# Antibody Fv mutations against a DUF2188 domain-containing protein

The binder covers a surface of strands, adjoining loops and one side of a helix on a DUF2188 domain-containing protein from Caulobacterales. All structures and effects described here come from computation, not experiment.

Target sequence: MPTYRAYRLDADREFRSGVWIDARNDLDAVQRAEELCDPATPFVEVRKADRVIDEVDCEEVAEEKPSVSRSGSRGVA

Starting design: VH: QVQLVQSGAEVKKPGASVKVSCKASGYTFTSFLMHWVRQAPGQGLEWMGWIFPSDGETNFAQIFQGRVTLTRDTSISTAYMDLNRLKSDDTAVYYCARDKPLRPGISTDGMAVWGAGTTVTVSS VL: DIQMTQSPSSLSASVGDRVTITCQASQDVYDSLNWYQQQPGKAPKLLIYDATSLQTGVPSRFSGSGSGTDFTFTISSLQPEDIGTYYCQQTLSGYTFGGGTKLEIK

Structure prediction before any mutation:
Amino acid sequence: MPTYRAYRLDADREFRSGVWIDARNDLDAVQRAEELCDPATPFVEVRKADRVIDEVDCEEVAEEKPSVSRSGSRGVA
Amino acid sequence: QVQLVQSGAEVKKPGASVKVSCKASGYTFTSFLMHWVRQAPGQGLEWMGWIFPSDGETNFAQIFQGRVTLTRDTSISTAYMDLNRLKSDDTAVYYCARDKPLRPGISTDGMAVWGAGTTVTVSS
Amino acid sequence: DIQMTQSPSSLSASVGDRVTITCQASQDVYDSLNWYQQQPGKAPKLLIYDATSLQTGVPSRFSGSGSGTDFTFTISSLQPEDIGTYYCQQTLSGYTFGGGTKLEIK
Repeated sequence: MPTYRAYRLDADREFRSGVWIDARNDLDAVQRAEELCDPATPFVEVRKADRVIDEVDCEEVAEEKPSVSRSGSRGVA
Repeated sequence: QVQLVQSGAEVKKPGASVKVSCKASGYTFTSFLMHWVRQAPGQGLEWMGWIFPSDGETNFAQIFQGRVTLTRDTSISTAYMDLNRLKSDDTAVYYCARDKPLRPGISTDGMAVWGAGTTVTVSS
Repeated sequence: DIQMTQSPSSLSASVGDRVTITCQASQDVYDSLNWYQQQPGKAPKLLIYDATSLQTGVPSRFSGSGSGTDFTFTISSLQPEDIGTYYCQQTLSGYTFGGGTKLEIK
């Protein structure tokens, strides 16, 4: 399976740190990158080599999950 | 338990090549980067490159580009480092190391598991 | 090329001392910095990843701080088993190690 690079970004979309993702394809890599969302990580950028695949908006990920509150809570599966 | 077992010590002459093996056990070999790092006697750590065993993709430190080849055999969970055109200053301990896992198939940068090292001596 | 400058190159301290080691990157590496310990005759051991995160099983007397270009590694109360050489490593572009700090016990 191909490898992807994912970057945790802060609220200003500045890099914090990186991880490696082993994924089947671009869509799978983005879905795996959603697992990196947490209160300190508002965005995750996914790359294949030098090509940006997508940027995960962690607030949108939290809104897609069942929740009692919408106060910016980050959904983590 | 997670282990990286490296091949035995090697003595080589200048101009020769060496191939060091690193056999992984206790985890899914194809899911994490394998790094190679060397250390000359009395000196610091020097990163050489990585291989991603799933697809064989590699990346090298610029100083080693063209001299080092990284390969793997996924059927026996083994990574290989080949260094050619050996010089006396290639005398070092050569380590393999795997990144720190966060989840299956996801790792952070951090060489969390190391082999015991392979001593390669290049003598004129 | 990102160069890592580690200070001091060696130091000697007593059991119970607070020990501080610094590392400076030639350019912004954000939080992409690790710390390793290497005891004599052994392979390196990961202590700190992502600048401040403690590796599993590492005693809490070890800590990391900083971001960007200036990083600090601290042992709050030195123990006899902490002898060895300590390395920082940036992981933003390549995997460059610092020159190491040899720590001896008085």

Binder residues are marked VH or VL and numbered sequentially along each chain, not by an antibody scheme. Unmarked residues belong to the target.

Initially, CDR-H3 pairs with the backbone of target Trp20 and Asp22 and reaches the helix at Arg32 and Glu35, while CDR-L1 covers Phe15 and Arg16. Each trial mutates the best design so far, called the template, and is compared with it.

1. VH glutamate 57 to aspartate in CDR-H2 is paired with VH threonine 108 to arginine in CDR-H3. The glutamate grazes Thr3 and Lys48, and the threonine Gly18 and Val19. The model suggests that the pair leaves affinity far lower than before. No reliable binding mode emerges, possibly because a long, positive side chain fits poorly against this strand.

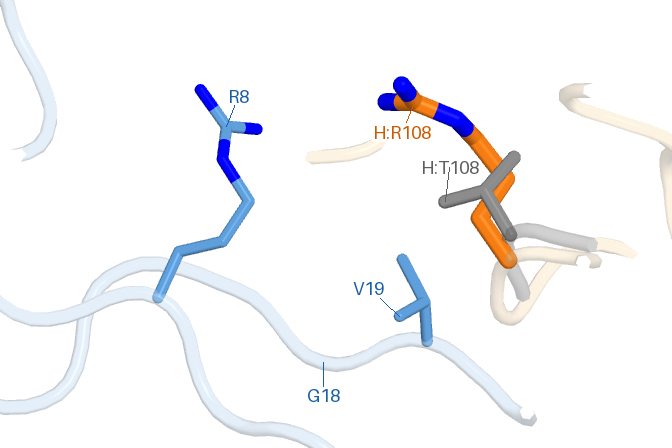
VH threonine 108 to arginine near target Arg8, Gly18 and Val19, with the old side chain gray, the new one orange and target residues blue. In every panel, a dashed line is a polar contact in that particular model; only those that persist from model to model count as bonds in the text.

2. This trial combines VH proline 104 to valine, VH isoleucine 106 to valine and VL tyrosine 30 to asparagine. The proline backbone hydrogen-bonds to Arg32, the isoleucine lies against Val19 and Arg32, and the tyrosine covers Phe15 and Arg16. Predicted binding deteriorates sharply versus the template. The complex becomes uncertain, perhaps because smaller side chains and a looser CDR-H3 sacrifice packing.

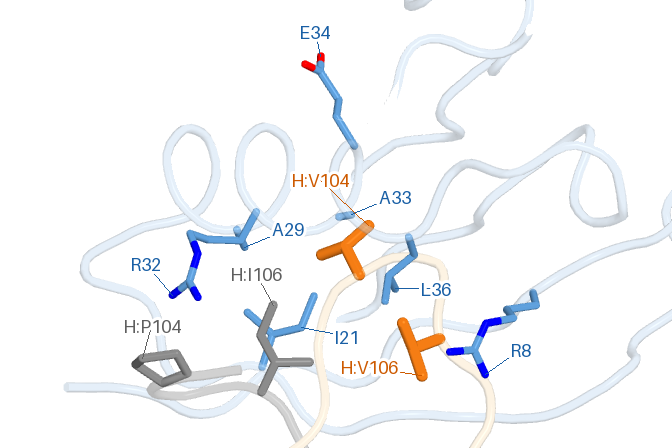
VH proline 104 and isoleucine 106 to valine, overlaid on the template pose near target Ile21, Arg32 and Leu36.

3. VH leucine 33 to phenylalanine alters a CDR-H1 contact with Trp20, while VH threonine 108 to serine trims a residue skirting Gly18 and Val19. These mutations are predicted to leave the Fv a much weaker binder. Its placement is unresolved, although the larger ring may crowd Trp20.

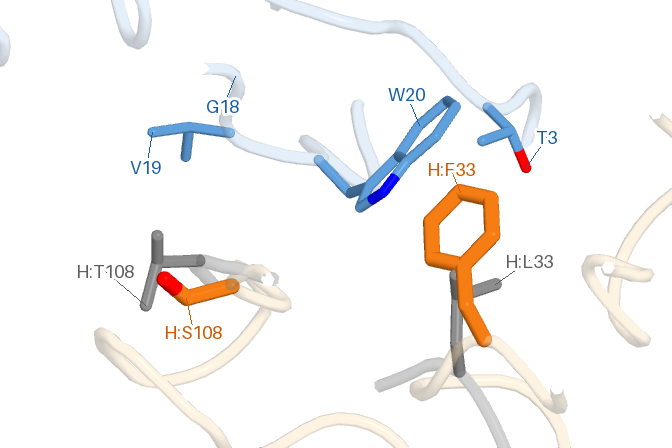
VH leucine 33 to phenylalanine and threonine 108 to serine, with target Gly18, Val19 and Trp20.

4. The mutations are VH glycine 105 to histidine, VH serine 107 to tyrosine and VL tyrosine 30 to histidine. The glycine and serine pair with Asp22 and Trp20, respectively, through backbone hydrogen bonds, and VL Tyr30 rests on Phe15 and Arg16. The model suggests that the set leaves affinity far higher than before, and it becomes the template. Both backbone pairings persist. VH His105 adds hydrogen bonds to Asp22 and Arg32 and packs against them and Met1, while VH Tyr107 leans on Trp20. VL His30 keeps the old packing and hydrogen-bonds to the Phe15 backbone. VH Ile106 reaches Glu35, though VH Pro104 loses its bond to Arg32. Adding side-chain contacts to an intact backbone pairing probably helps, but no single mutation can be credited.

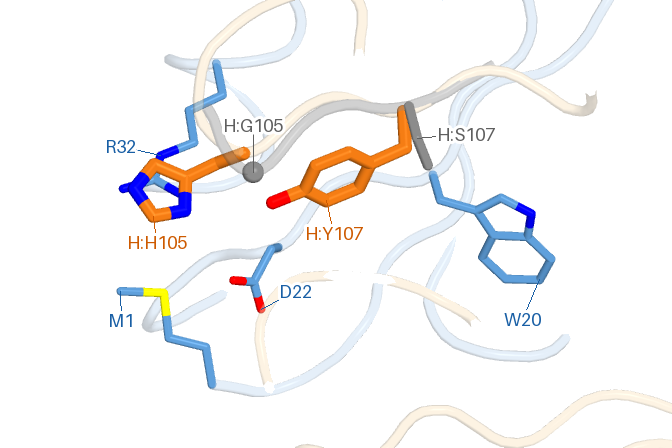
VH glycine 105 to histidine and serine 107 to tyrosine, with target Met1, Trp20, Asp22 and Arg32.

5. VH leucine 102 to phenylalanine accompanies VL aspartate 50 to threonine. The leucine brushes Arg8 and Val19, and the aspartate, in CDR-L2, forms a salt bridge with Arg8. Computed binding falls far below that of the template. No dependable structure results; lost charge pairing and added bulk near Arg8 are both plausible causes.

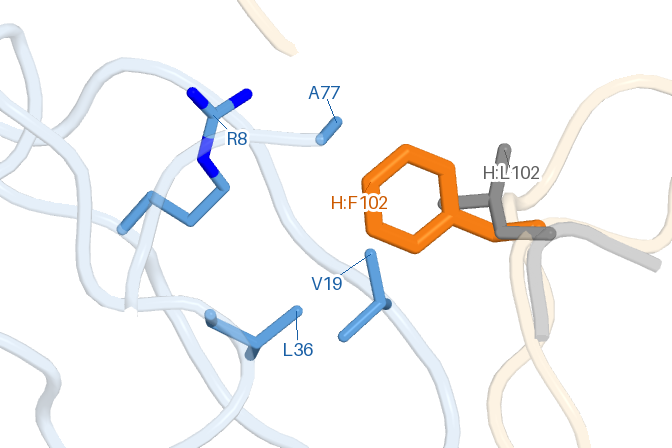
VH leucine 102 to phenylalanine beside target Arg8, Val19 and Leu36.

6. VH arginine 103 to asparagine, VH histidine 105 to aspartate and VL aspartate 50 to tyrosine are tested together. The arginine contacts Glu35, the histidine bonds to Asp22 and Arg32, and VL Asp50 pairs with Arg8. The result is expected to be a much weaker binder. Its contacts cannot be assigned, but VH Asp105 would bring negative charge beside Asp22, which may repel it.

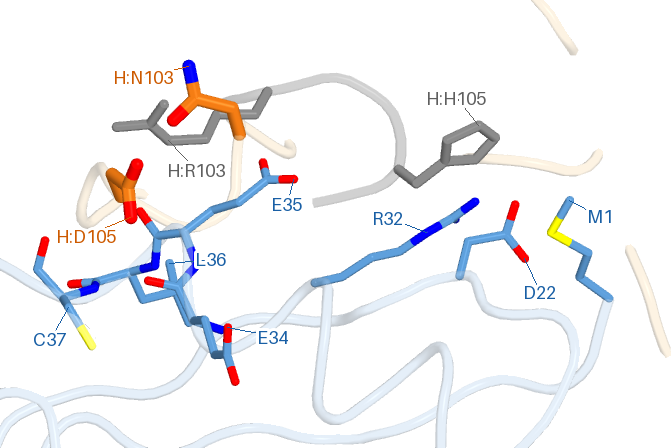
VH arginine 103 to asparagine and histidine 105 to aspartate, overlaid on the template pose near target Asp22, Arg32 and Glu35.

7. VH histidine 105 to proline and VH aspartate 109 to asparagine both alter CDR-H3. The histidine engages Met1, Asp22 and Arg32; the aspartate forms a salt bridge with Arg5 and a hydrogen bond with Trp20. The model puts affinity far lower than before and finds no convincing pose. Proline lacks the amide hydrogen used in backbone pairing and asparagine lacks a charge, so either could be responsible.

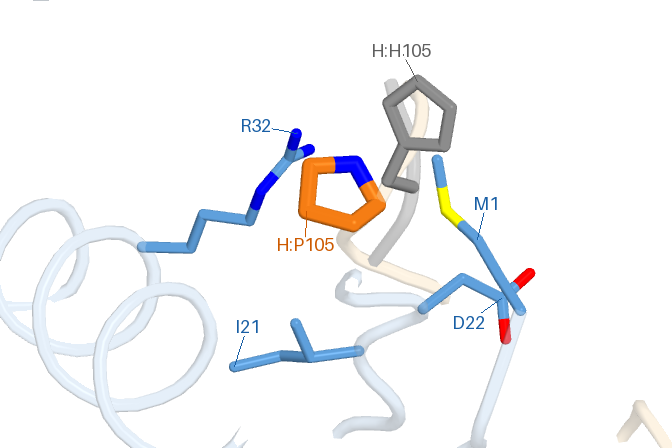
VH histidine 105 to proline among target Met1, Ile21, Asp22 and Arg32.

8. VH tyrosine 107 to phenylalanine changes the ring on Trp20, and VL histidine 30 to aspartate replaces the ring on Phe15 and Arg16. Modelled binding deteriorates greatly versus the template, and the arrangement is uncertain. Since phenylalanine removes only a hydroxyl, placing a carboxylate against Phe15 seems the likelier cost.

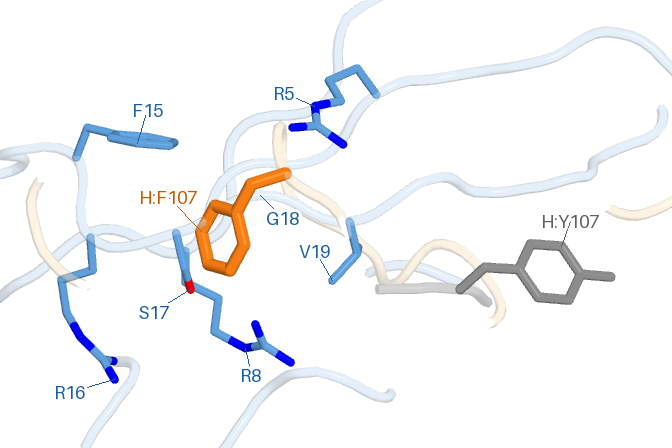
VH tyrosine 107 to phenylalanine, overlaid on the template pose with target Arg5, Phe15, Arg16 and Val19.

9. VH serine 54 to glutamate is combined with VH isoleucine 106 to valine. The CDR-H2 serine hydrogen-bonds to the Met1 backbone, and the isoleucine sits among Val19, Arg32 and Glu35. The pair is predicted to leave a far weaker binder, with no settled placement. As in trial 2, valine may underfill the space between strand and helix, though neither trial isolates it.

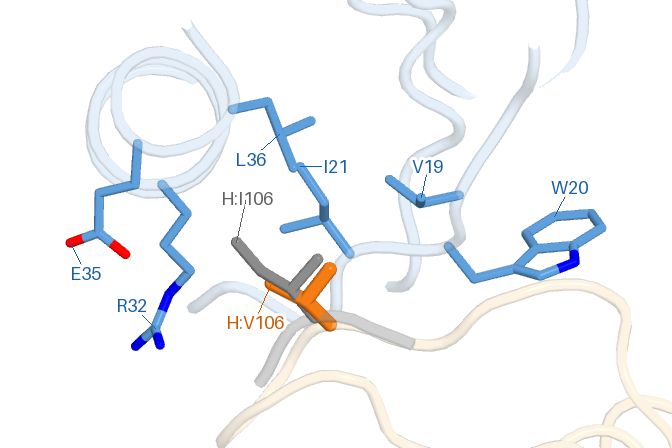
VH isoleucine 106 to valine among target Val19, Ile21, Arg32 and Glu35.

10. VH arginine 103 to tyrosine changes a contact with Glu35, and VL leucine 92 to phenylalanine a CDR-L3 contact with Phe15. The model suggests that these mutations leave affinity higher than before, and both enter the template. Each ring keeps its predecessor's partner, while VH Ile106 gains Ile21 and VL Asp50 gains Ser17. The aromatic groups may seat the Fv more snugly across the site.

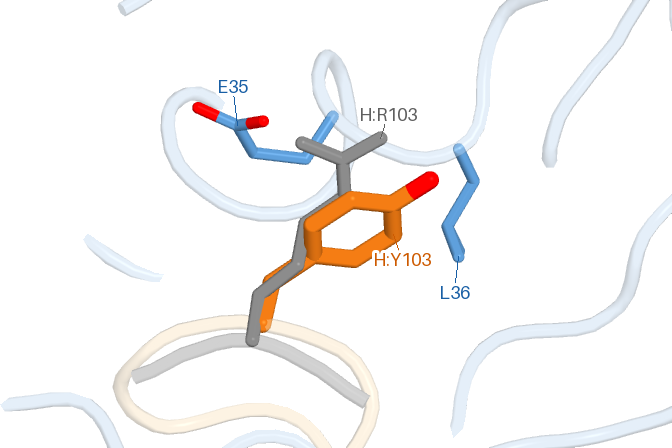
VH arginine 103 to tyrosine beside target Glu35 and Leu36.

11. VL serine 32 to glutamate comes with VL aspartate 50 to histidine. The serine lightly touches Arg16, Ser17 and Gly18, while the aspartate pairs with Arg8 and rests against Ser17. Predicted binding drops steeply versus the template. No trustworthy pose is found; the larger side chains may not fit so close to the strand.

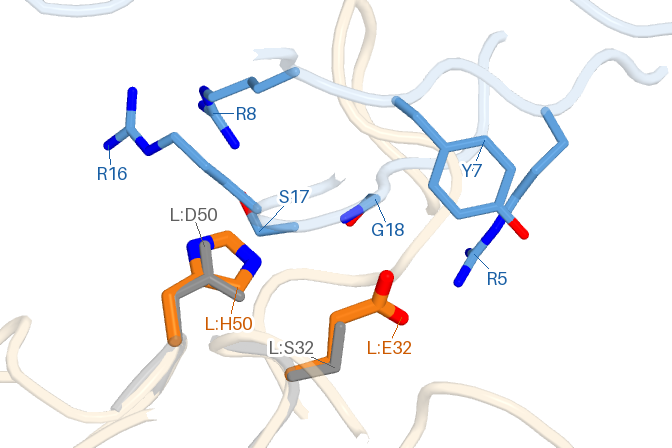
VL serine 32 to glutamate and aspartate 50 to histidine, overlaid on the template pose near target Arg8, Arg16 and Ser17.

12. VH aspartate 99 to asparagine is paired with VH tyrosine 107 to phenylalanine. The aspartate only grazes Trp20, whereas the tyrosine packs against it and bonds to its backbone. The pair is predicted to leave the Fv a stronger binder and is carried forward. Contacts at both positions are unchanged and do not explain the gain, although VH Phe52 regains packing with Asp22 and VL Thr91 its backbone hydrogen bond to Arg5. The result points toward VL Asp30 as the liability in trial 8.

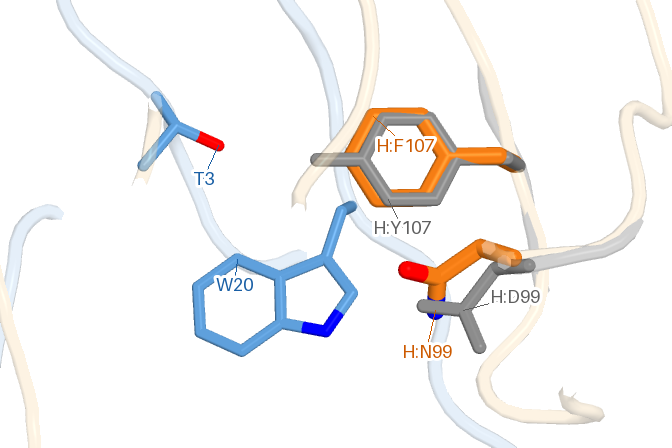
VH aspartate 99 to asparagine and tyrosine 107 to phenylalanine, with target Thr3 and Trp20.

13. VH tyrosine 103 to glutamine and VH phenylalanine 107 to leucine replace the rings on Glu35 and Trp20, respectively. The model suggests that affinity ends lower than before. Glutamine still meets Glu35, but leucine keeps only the backbone bond to Trp20. A flat aromatic side chain probably suits the tryptophan better than a branched one.

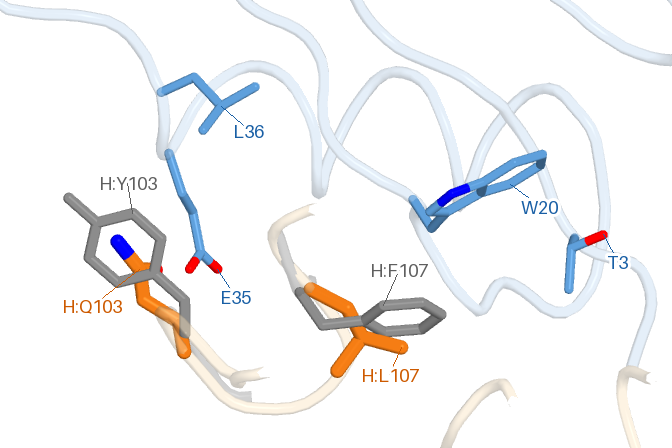
VH tyrosine 103 to glutamine and phenylalanine 107 to leucine, with target Trp20 and Glu35.

14. VH tyrosine 103 to leucine alters the Glu35 contact, and VL tyrosine 95 to valine replaces a CDR-L3 residue hydrogen-bonded to Trp20. Predicted binding holds about steady, and the template is retained. Leucine maintains contact with Glu35, whereas valine has no consistent partner. VL Asp31 picks up Ser17, and VH Ile106 loses Glu35. Neither tyrosine appears essential, unless opposing effects cancel.

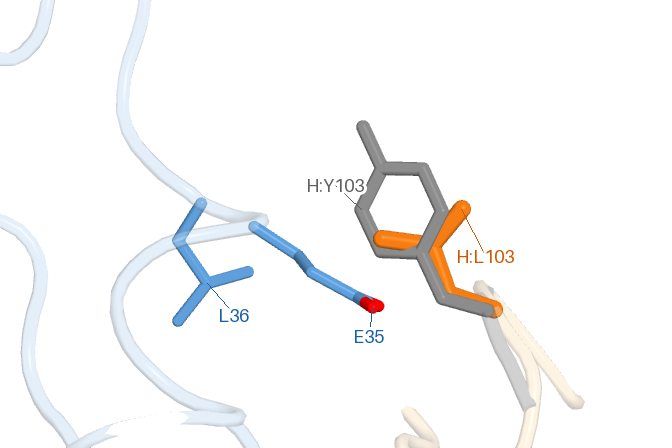
VH tyrosine 103 to leucine beside target Glu35 and Leu36.

15. VH leucine 102 to valine accompanies VL tyrosine 95 to arginine. The leucine skims Arg8, Val19 and Leu36, and the tyrosine bonds to Trp20. The mutations are expected to leave a much weaker binder. Valine makes no lasting contact, and the arginine lies close to target Arg5. Because trial 14 tolerates losing this tyrosine, charge repulsion is a likelier cause than the missing hydrogen bond.

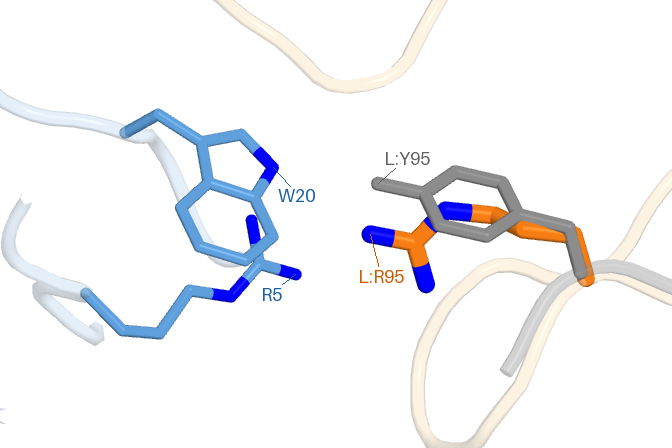
VL tyrosine 95 to arginine near target Arg5 and Trp20.

16. VL histidine 30 to tyrosine and VL aspartate 31 to lysine both alter CDR-L1. The histidine covers Phe15 and Arg16 and bonds to the Phe15 backbone; the aspartate holds Arg16 through packing, backbone pairing and a salt bridge. The model indicates lower affinity than before. Tyrosine retains only packing with Phe15, and lysine only the backbone bond. VL Asp50 loses Ser17 and VL Phe92 loses target Tyr7, while VH Tyr103 and VH Ile106 gain Leu36. The looser hold on Arg16 probably outweighs those additions.

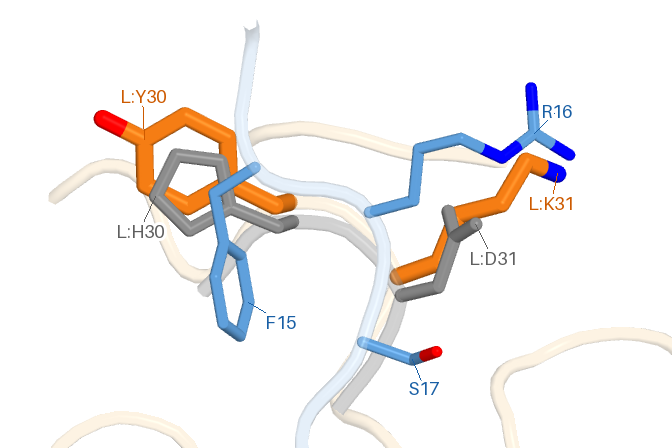
VL histidine 30 to tyrosine and aspartate 31 to lysine, with target Phe15, Arg16 and Ser17.

17. VH aspartate 55 to glutamate and VL serine 32 to glutamate lengthen residues in marginal contact, the first with Met1 and Pro2, the second with Arg16, Ser17 and Gly18. Computed binding deteriorates sharply versus the template. VH Glu55 packs against Met1, and VL Glu32 forms a salt bridge with Arg5, touches Phe15 and Ser17, and bonds to the Gly18 backbone. However, VL Thr91, VL Phe92 and VL Tyr95 lose their respective contacts with target Arg5, Tyr7 and Trp20. The new interactions seem to come at the expense of the CDR-L3 fit.

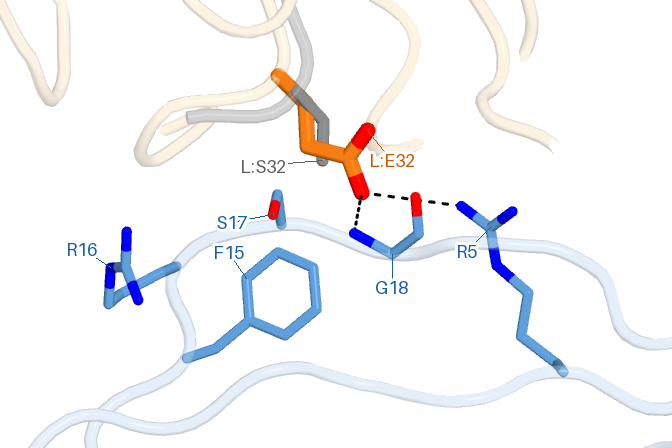
VL serine 32 to glutamate among target Arg5, Phe15, Ser17 and Gly18.

18. VH aspartate 109 to histidine is combined with VL aspartate 50 to threonine. The first aspartate engages Arg5 and Trp20, while the second, in this template, only rests on Ser17. The pair is predicted to leave a far weaker binder without a well-defined pose. Losing the salt bridge to Arg5 would also fit trial 7, but the threonine is shared with trial 5, so either mutation may contribute.

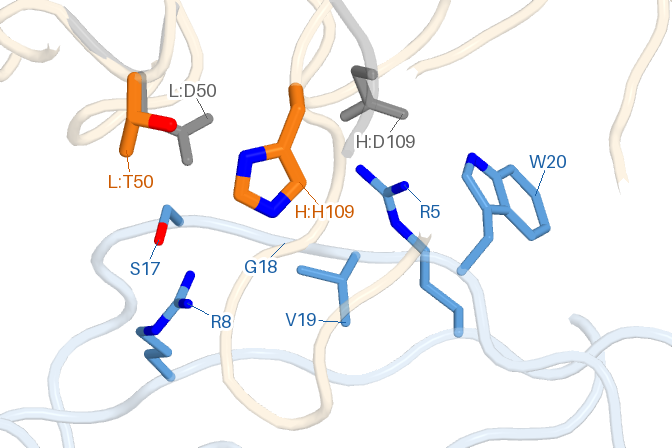
VH aspartate 109 to histidine and VL aspartate 50 to threonine, overlaid on the template pose near target Arg5, Ser17 and Trp20.

The best design is the template from trial 12, which is predicted to bind far better than the start. It differs by VH Asn99, Tyr103, His105 and Phe107, and by VL His30 and Phe92.

Final design: VH: QVQLVQSGAEVKKPGASVKVSCKASGYTFTSFLMHWVRQAPGQGLEWMGWIFPSDGETNFAQIFQGRVTLTRDTSISTAYMDLNRLKSDDTAVYYCARNKPLYPHIFTDGMAVWGAGTTVTVSS VL: DIQMTQSPSSLSASVGDRVTITCQASQDVHDSLNWYQQQPGKAPKLLIYDATSLQTGVPSRFSGSGSGTDFTFTISSLQPEDIGTYYCQQTFSGYTFGGGTKLEIK

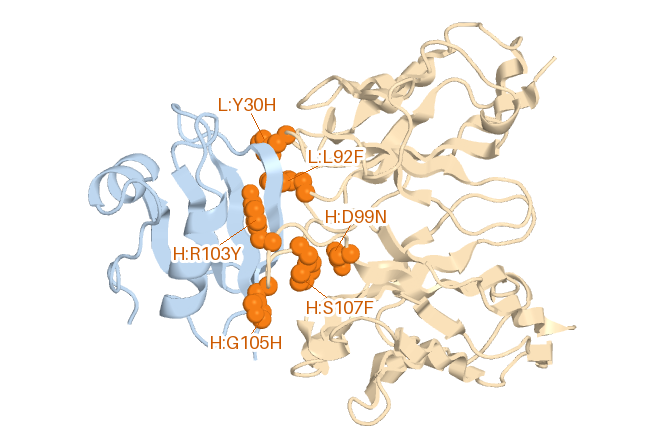
The final complex, with the target pale blue, the binder pale orange and side chains that differ from the start as orange spheres.

For this target, the predictions favor a CDR-H3 that pairs with the backbone of Trp20 and Asp22 and adds side-chain contacts along the way: hydrogen-bonding histidine at VH 105, isoleucine between strand and helix at VH 106, and an aromatic ring at VH 107. VH Leu33 and VH Trp50 complete the packing around Trp20, and the acidic VH Asp109 pairs with Arg5. Against Glu35, either tyrosine or leucine appears acceptable at VH 103. Around Phe15 and Arg16, the favored residues are histidine at VL 30, aspartate at VL 31 and phenylalanine at VL 92.

Because the mutations come in groups, preferences at single positions remain inferences. The predictions disfavor positive charge at VL 31 or VL 95, near the target's arginines, along with aspartate at VL 30 and aspartate or proline at VH 105. They also argue against shortening VH Ile106, enlarging VL Ser32 to glutamate, or replacing VH Asp109 or VL Asp50.